Mutations in a nanobody modelled against a Rhizobium aldolase

The starting design is a 115-residue nanobody that sits across a helix and neighbouring strand and loops of its target, 2,4-dihydroxyhept-2-ene-1,7-dioic acid aldolase from Rhizobium sp. Root1204 (possibly a single domain of it). All structures and effects described here come from computational prediction, and no binding has been measured.

Target sequence: MREATTRFATENGQKYLTQLCKHFAHKIDVTQSGDQGELRFSCGTGYLKAKSDGLHIRVLSPDDTNLNDTKSVIEDHLLRFAFRENAGPLVWYPVGSATVNFLEDKDDQD

Starting design: QVQLVESGGALVQPGGSLRLSCAASGFTVSTVNMRWYRQAPGKEREWVAGMISDIGFTSYEDSVKGRFTISRDDARNTVYLQMNSLKPEDTAVYYCNVYLGIDYWGQGTQVTVSS

Here is the predicted structure of the unmutated complex.
């Protein structure tokens, strides 16, 4: 399994989470619960979390070819929905082993 | 029994066009995600274009957007890459790819853009 994370800095994270979930709901398995969402594509799963500092995104895929597809579909749709923010491409960070990821998940300090 | 056979690579001048074909057997292209990659001499293989079937989504690497188009012909079980406005930096071996529990790659087809 391959994994990557990004954050789209915005005050509208919840709005874009809902838009992404609604857009894909007729094509793939989508779960939304409050400020969290899951998009289950054939190439991988996107985990969405709306926080005060933006929309946090984690993608999980079987390998690098699928991971690239999963990043591409989420990023392309998010940036289209967020066209008024004039954002550039997202910066994706690879996540270490499951052990490292478990120990170093500090994104939510609320 | 899964096979991918690329064809259509050629020597062309800058500004020219080519259409690559990827004939698939052992699976149905319309039900899976298909991809084009390329590898220039001395470089790692890099993604060029993809087709995600469950959502009908196509995507492209930034340097080829507007010039390359991925498509498929379901009756022929074949995926295409239409390449227009070719540049010397497009010179590479082009591979099609599918994931079916493991990654499958074709043998590749050489595209050379030179004056």
């Amino acid at each position: 399994m391959r994994e990557a994370t990004t954050r789209f800095a915005t005050e509208n994270g919840q709005k874009y989470l809902t838009q992404l979930c609604k857009h894909f709901a007729h094509k793939i398995d989508v779960t939304q619960s409050g400020d969290q969402g899951e998009l289950r594509f054939s190439c991988g799963t996107g985990y969405l979390k709306a926080k005060s500092d933006g929309l946090h995104i984690r993608v999980l895929s079987p390998d690098d070819t699928n991971l690239n597809d999963t990043k591409s579909v989420i990023e392309d749709h998010l940036l289209r929905f967020a066209f008024r923010e004039n954002a550039g491409p997202l910066v994706w960070y690879p996540v270490g082993s499951a052990t490292v990821n478990f120990l170093e998940d500090k994104d939510d300090q609320d | 029994q899964v096979q991918l056979v690329e064809s259509g690579g050629a020597l062309v001048q800058p500004g020219g066009s080519l259409r690559l074909s990827c004939a698939a057997s052992g699976f149905t292209v319309s039900t899976v995600n298909m991809r084009w990659y390329r590898q220039a001499p001395g470089k790692e293989r890099e993604w060029v274009a993809g087709m995600i079937s469950d959502i009908g989504f196509t995507s492209y690497e930034d340097s080829v957007k507007g010039r390359f188009t991925i498509s498929r012909d379901d009756a022929r079980n074949t995926v295409y890459l239409q390449m227009n406005s070719l540049k010397p930096e497009d010179t590479a071996v082009y591979y099609c790819n599918v994931y079916l529990g493991i990654d499958y790659w074709g043998q590749g087809t050489q595209v050379t853009v030179s004056s």

Numbering is sequential along each chain, without an antibody scheme. The nanobody's CDR2 lies against the target helix around V73 and reaches the loop residue S42. CDR1 meets target S42, N66 and D69, CDR3 covers P62 to N66, and framework residues Y37, W47 and W105 rest against target T65 or N68. Every mutation is in the nanobody, and each mutant is built on, and compared with, the best design so far.

1. V32A in CDR1 and S53K in CDR2 replace residues with no consistent target contact. The pair is predicted to weaken binding and is dropped. K53 only grazes target S42, and the nanobody's I55 loses contact with target F41. The loops may have shifted, but neither mutation can be singled out.

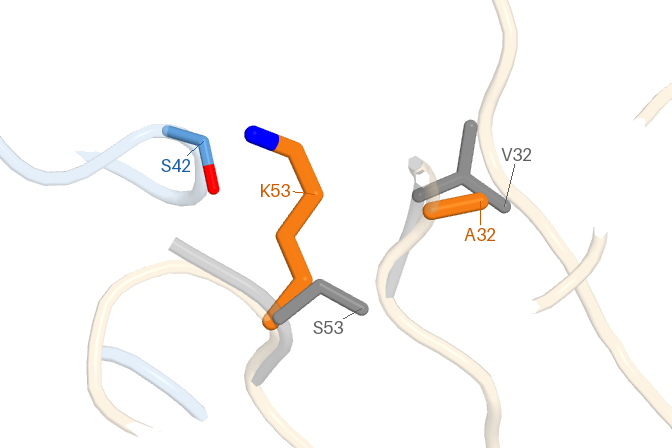
S53K and V32A near target S42, with old side chains gray, new ones orange and target residues blue. These views use one predicted model apiece and draw its polar contacts as dashes; the text goes by what most predictions agree on, which may be fewer bonds.

2. I52E changes a CDR2 residue that rests against target D69 and V73. It is predicted to be severely damaging and is discarded. The model cannot place this mutant reliably, probably because a carboxylate suits neither the nonpolar valine nor the acidic aspartate.

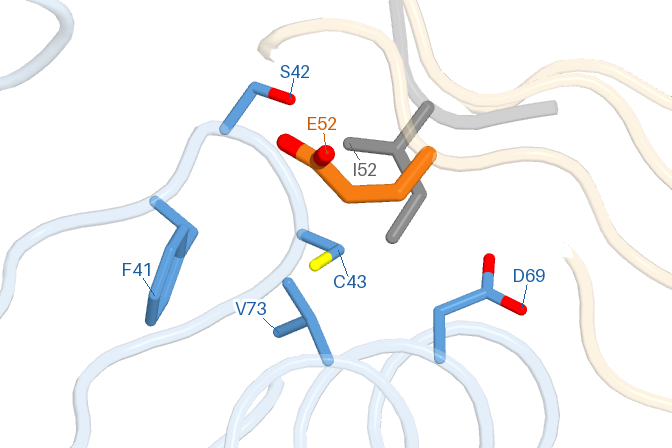
I52E with target F41, S42, C43, D69 and V73.

3. S59G in CDR2 and N97D in CDR3 alter residues that brush target S72 and T65, respectively. This mutant underperforms badly in silico and is not kept. D97 lies more closely against T65, nanobody R35 and Y37 gain hydrogen bonds to target T65 and N68, and W47 reaches target S72. These added contacts do not explain the result.

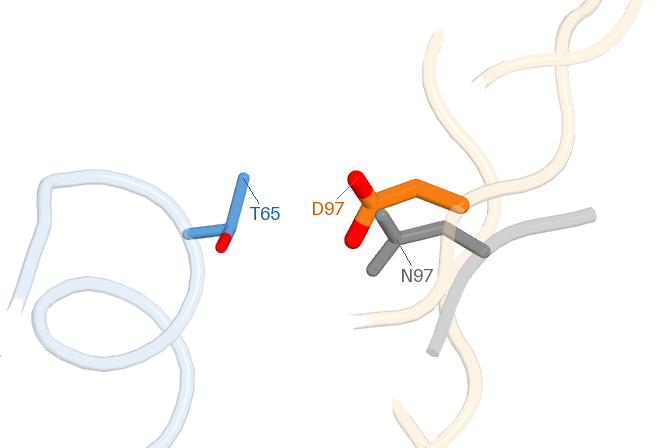
N97D beside target T65.

4. D54E lengthens a CDR2 residue hydrogen-bonded to target S42, while D103Q replaces a CDR3 residue that hydrogen-bonds to target T65 and lies near the like-charged D63. Together they are predicted to strengthen binding, and both are carried forward. E54 keeps the bonds to S42 and also touches target I28 and F41, and Q103 hydrogen-bonds to D63 as well as T65. Longer reach and relief of charge repulsion could each contribute.

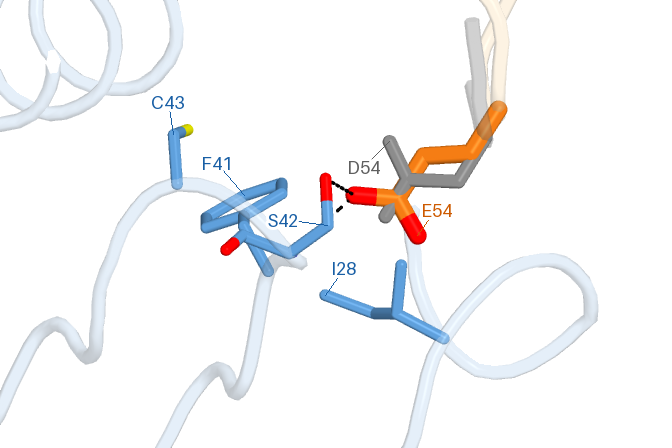
D54E with target I28, F41, S42 and C43.

5. N33K and R35N both fall in CDR1. N33 hydrogen-bonds to target S42, while R35 lies against target T65, hydrogen-bonds to N66 and forms a salt bridge with D69. The combination is expected to hurt considerably and is set aside. K33 takes over the salt bridge, but N35 scarcely reaches T65 and the framework contacts rearrange. A relocated positive charge apparently cannot replace all that the arginine does, though the lysine may have its own cost.

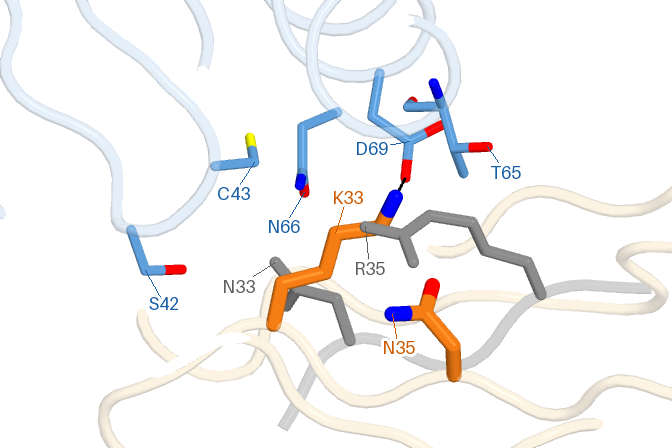
N33K and R35N with target S42, C43, T65, N66 and D69.

6. I52S puts a small polar residue in place of the isoleucine touching target D69 and V73. Predicted binding diminishes sharply, so I52 stays. No dependable binding arrangement emerges. Since serine is uncharged, this result and I52E together suggest that the loss of nonpolar bulk matters in itself.

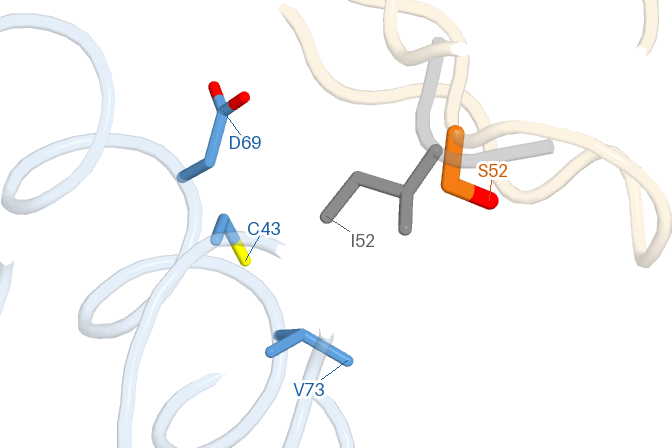
I52S overlaid on the earlier design's pose, with target C43, D69 and V73.

7. E54Y removes the glutamate that contacts target I28, F41 and S42, and Y99H replaces a CDR3 tyrosine lying against target P62 and N66. The mutant is predicted to bind far more weakly and is rejected. Its position on the target is uncertain. Lost hydrogen bonds to S42 and a smaller ring at position 99 are both possible causes.

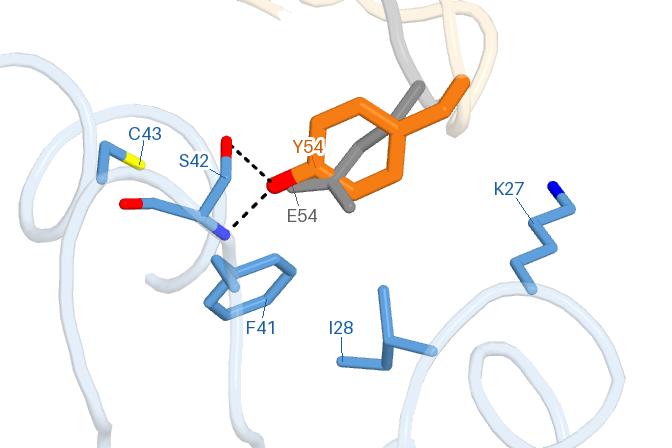
E54Y with target K27, I28, F41, S42 and C43.

8. N33H is paired with E54Y, changing both residues that hydrogen-bond to target S42. In silico, the pair underperforms by a wide margin and is dropped, with no well-defined complex. Rings may fit poorly around S42. Both E54Y mutants fare badly, which casts suspicion on the tyrosine without isolating it.

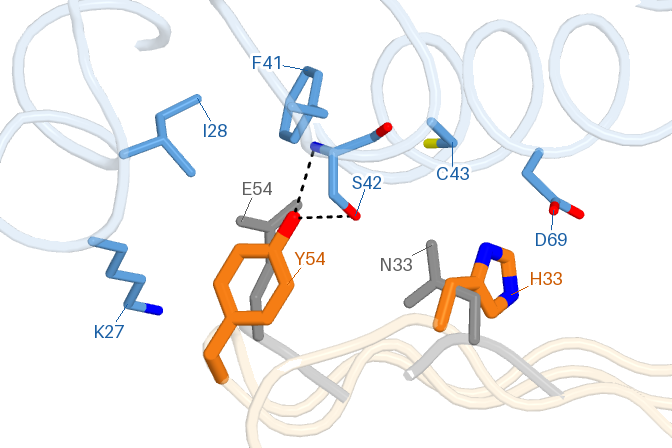
E54Y and N33H with target K27, I28, F41, S42, C43 and D69.

9. R35E reverses the charge of the residue contacting target T65, N66 and D69, and N97L replaces one at the edge of T65. These mutations are predicted to be highly damaging and are not retained. The model finds no convincing placement. Repulsion between E35 and D69 is a likely factor, although L97 may add to the loss.

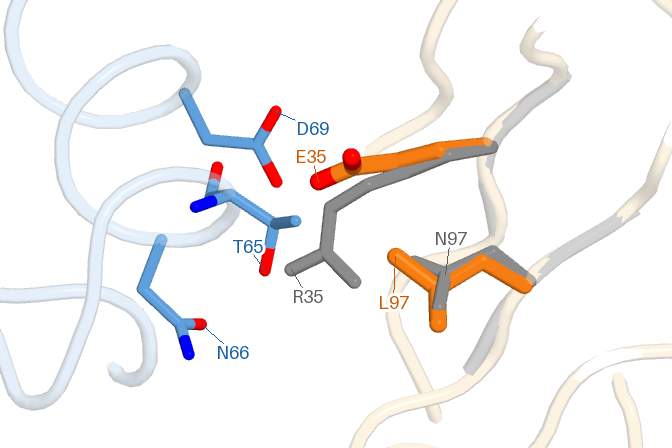
R35E and N97L overlaid on the earlier design's pose, with target T65, N66 and D69.

10. I55D changes a CDR2 residue nestled among target F24, K27, F41 and V73, while Q103D returns an acid in place of the glutamine bonded to target D63 and T65. The mutant is expected to bind much more weakly and is discarded, its docking unresolved. The starting design sits on the target with D103, so a charge in the largely nonpolar site at position 55 is the likelier cause.

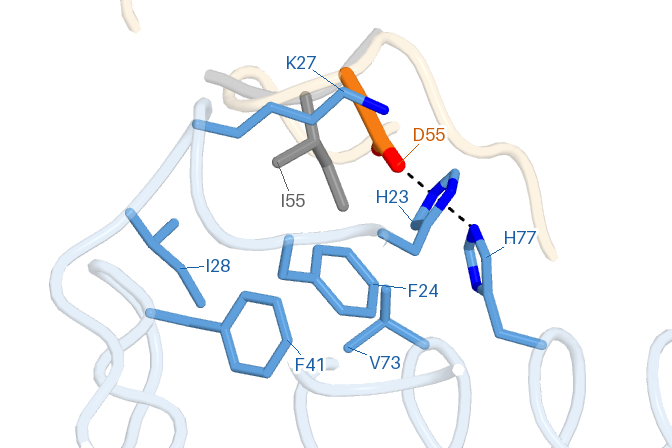
I55D with target H23, F24, K27, I28, F41, V73 and H77.

11. Y99E replaces the ring that covers target P62 and N66. Alone, it is predicted to weaken binding greatly, and Y99 is kept. E99 loses those contacts and sits near the negative charge of target D63, so lost packing and repulsion probably combine.

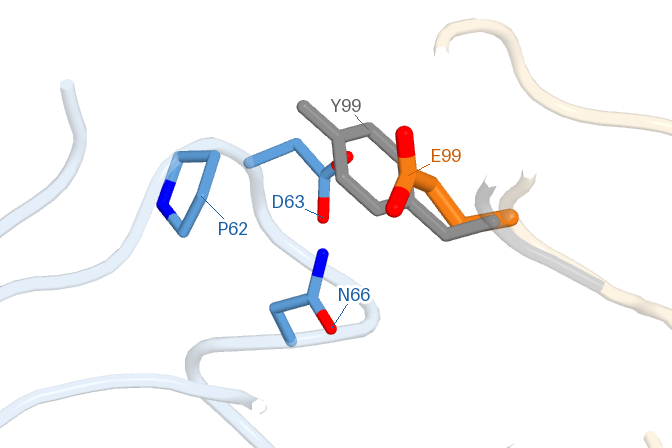
Y99E with target P62, D63 and N66.

12. S53P changes a CDR2 residue with no lasting target contact, and Q103D replaces the glutamine hydrogen-bonded to target D63 and T65. The pair is predicted to boost binding, and this mutant becomes the best design so far. P53 makes no steady contact either, and D103 keeps its bond to T65 but again lies near D63. Nanobody N33 switches from target S42 to D69, R35 gains a hydrogen bond to T65, and E54 loses target F41. Proline may favorably restrict the loop, but its effect is not isolated.

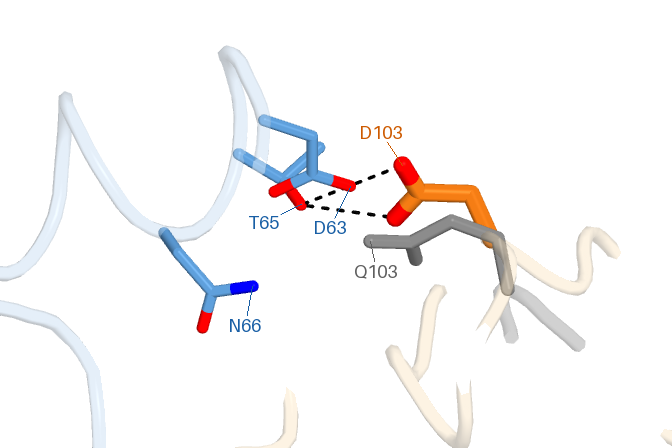
Q103D with target D63, T65 and N66.

13. E54D shortens the residue contacting target I28 and S42, and F57M removes a CDR2 ring lying across target S72, V73, D76 and H77. This is expected to hurt severely, and neither mutation is kept. The model gives no trustworthy complex. As the starting design accommodates D54, loss of the ring's broad, flat surface is the more plausible cause.

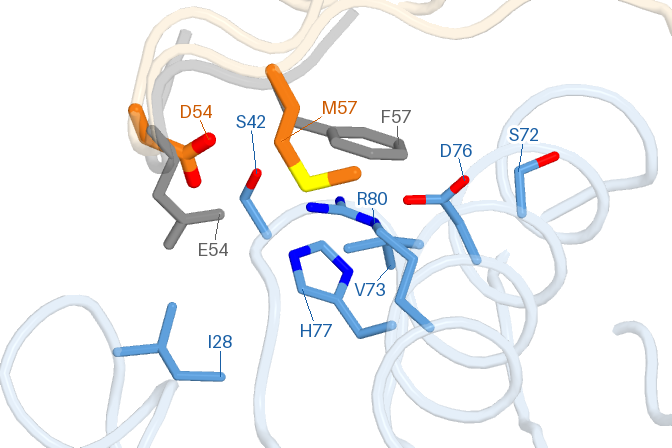
F57M and E54D overlaid on the earlier design's pose, with target I28, S42, S72, V73, D76, H77 and R80.

14. N33E and R35L replace the residues that hold target D69 by a hydrogen bond and a salt bridge, with R35 also bonding to T65 and N66. The mutant falls far behind in silico and is dropped, with no settled binding mode. Leucine cannot make those polar contacts, and glutamate would probably repel D69.

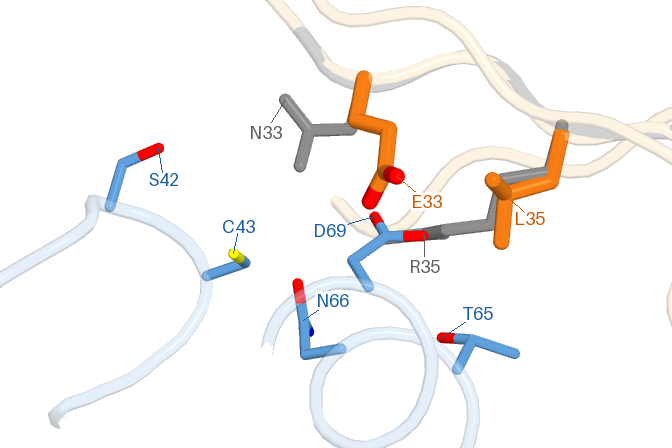
N33E and R35L overlaid on the earlier design's pose, with target S42, C43, T65, N66 and D69.

15. I52Y enlarges the residue against target D69 and V73, and F57M replaces the ring spanning target S72, V73, D76 and H77. A large drop in binding is predicted, so both are discarded. The mutant cannot be positioned with confidence. Tyrosine may crowd the helix while methionine covers it poorly, but their effects cannot be separated.

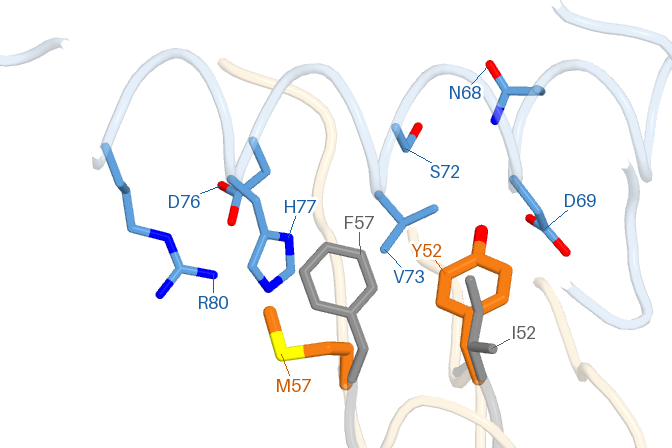
F57M and I52Y overlaid on the earlier design's pose, with target N68, D69, S72, V73, D76, H77 and R80.

16. Y99I swaps the tyrosine touching target P62, D63 and N66 for a branched aliphatic residue. It is predicted to be strongly damaging and is not kept. I99 contacts target T65 instead, and the nanobody loses the hydrogen bonds from N33 to D69 and from R35 to T65, along with Y37's contact with T65. Nonpolar character alone seems insufficient here, and the tyrosine's shape and reach probably matter.

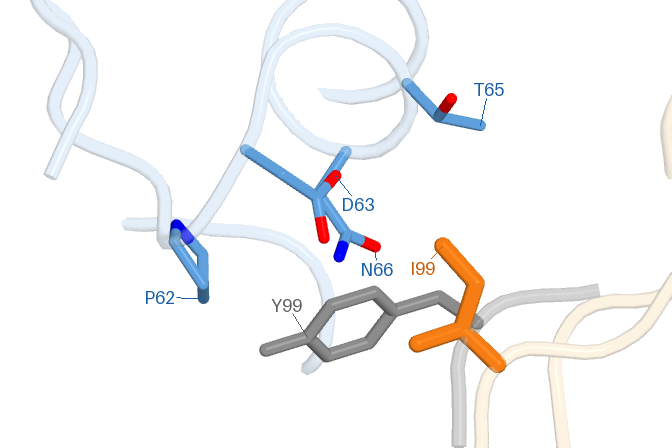
Y99I with target P62, D63, T65 and N66.

17. D103N neutralizes the aspartate that hydrogen-bonds to target T65 and sits near D63. The mutation is predicted to be advantageous and is retained. N103 hydrogen-bonds to both residues, although nanobody W105 loses contact with T65. An amide of nearly the same size probably turns repulsion from D63 into a favorable contact.

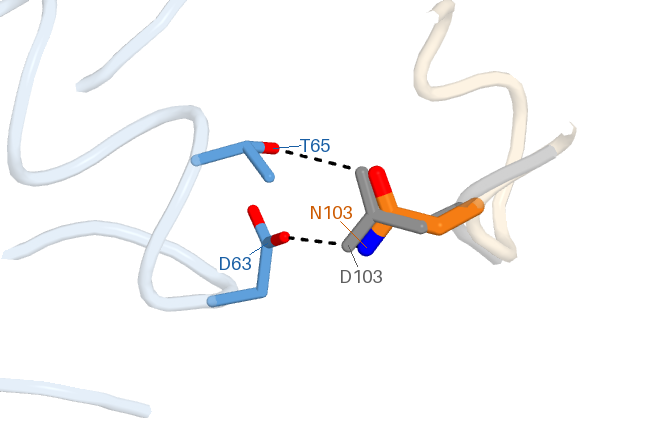
D103N with target D63 and T65.

The best design overall carries S53P, D54E and D103N. It is predicted to bind far better than the starting design, and its interface is modelled with confidence.

Final design: QVQLVESGGALVQPGGSLRLSCAASGFTVSTVNMRWYRQAPGKEREWVAGMIPEIGFTSYEDSVKGRFTISRDDARNTVYLQMNSLKPEDTAVYYCNVYLGINYWGQGTQVTVSS

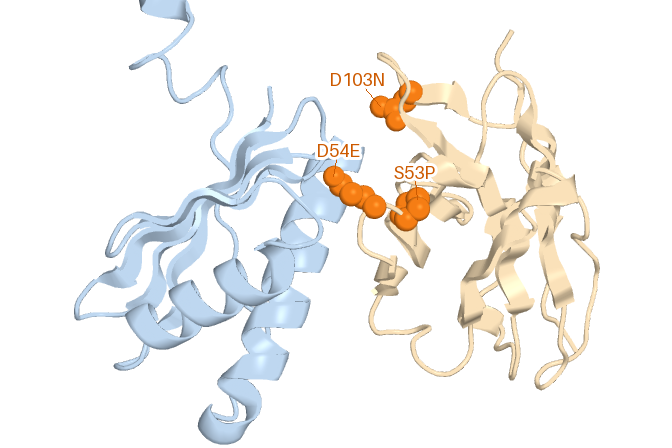
The final complex, with the target pale blue, the nanobody pale orange and side chains that differ from the start shown as orange spheres.

The predictions favor a binder that covers the target's V73 region with nonpolar side chains: isoleucine at 52 against D69 and V73, isoleucine at 55 toward K27 and F41, and phenylalanine at 57 along the helix. Tyrosine at 99 suits target P62, D63 and N66. The polar side of the interface favors arginine at 35 for target T65, N66 and D69, asparagine at 33 for D69, and a neutral amide, asparagine, at 103 for D63 and T65. Glutamate at 54, bonded to target S42, and proline at 53 are compatible with these contacts, though each appears only in a paired change. Acids at 52 or 99, serine at 52 and isoleucine at 99 are disfavored on their own. Paired mutations also caution against replacing R35 or F57, or placing an acid at 33 or 55 or a tyrosine at 54.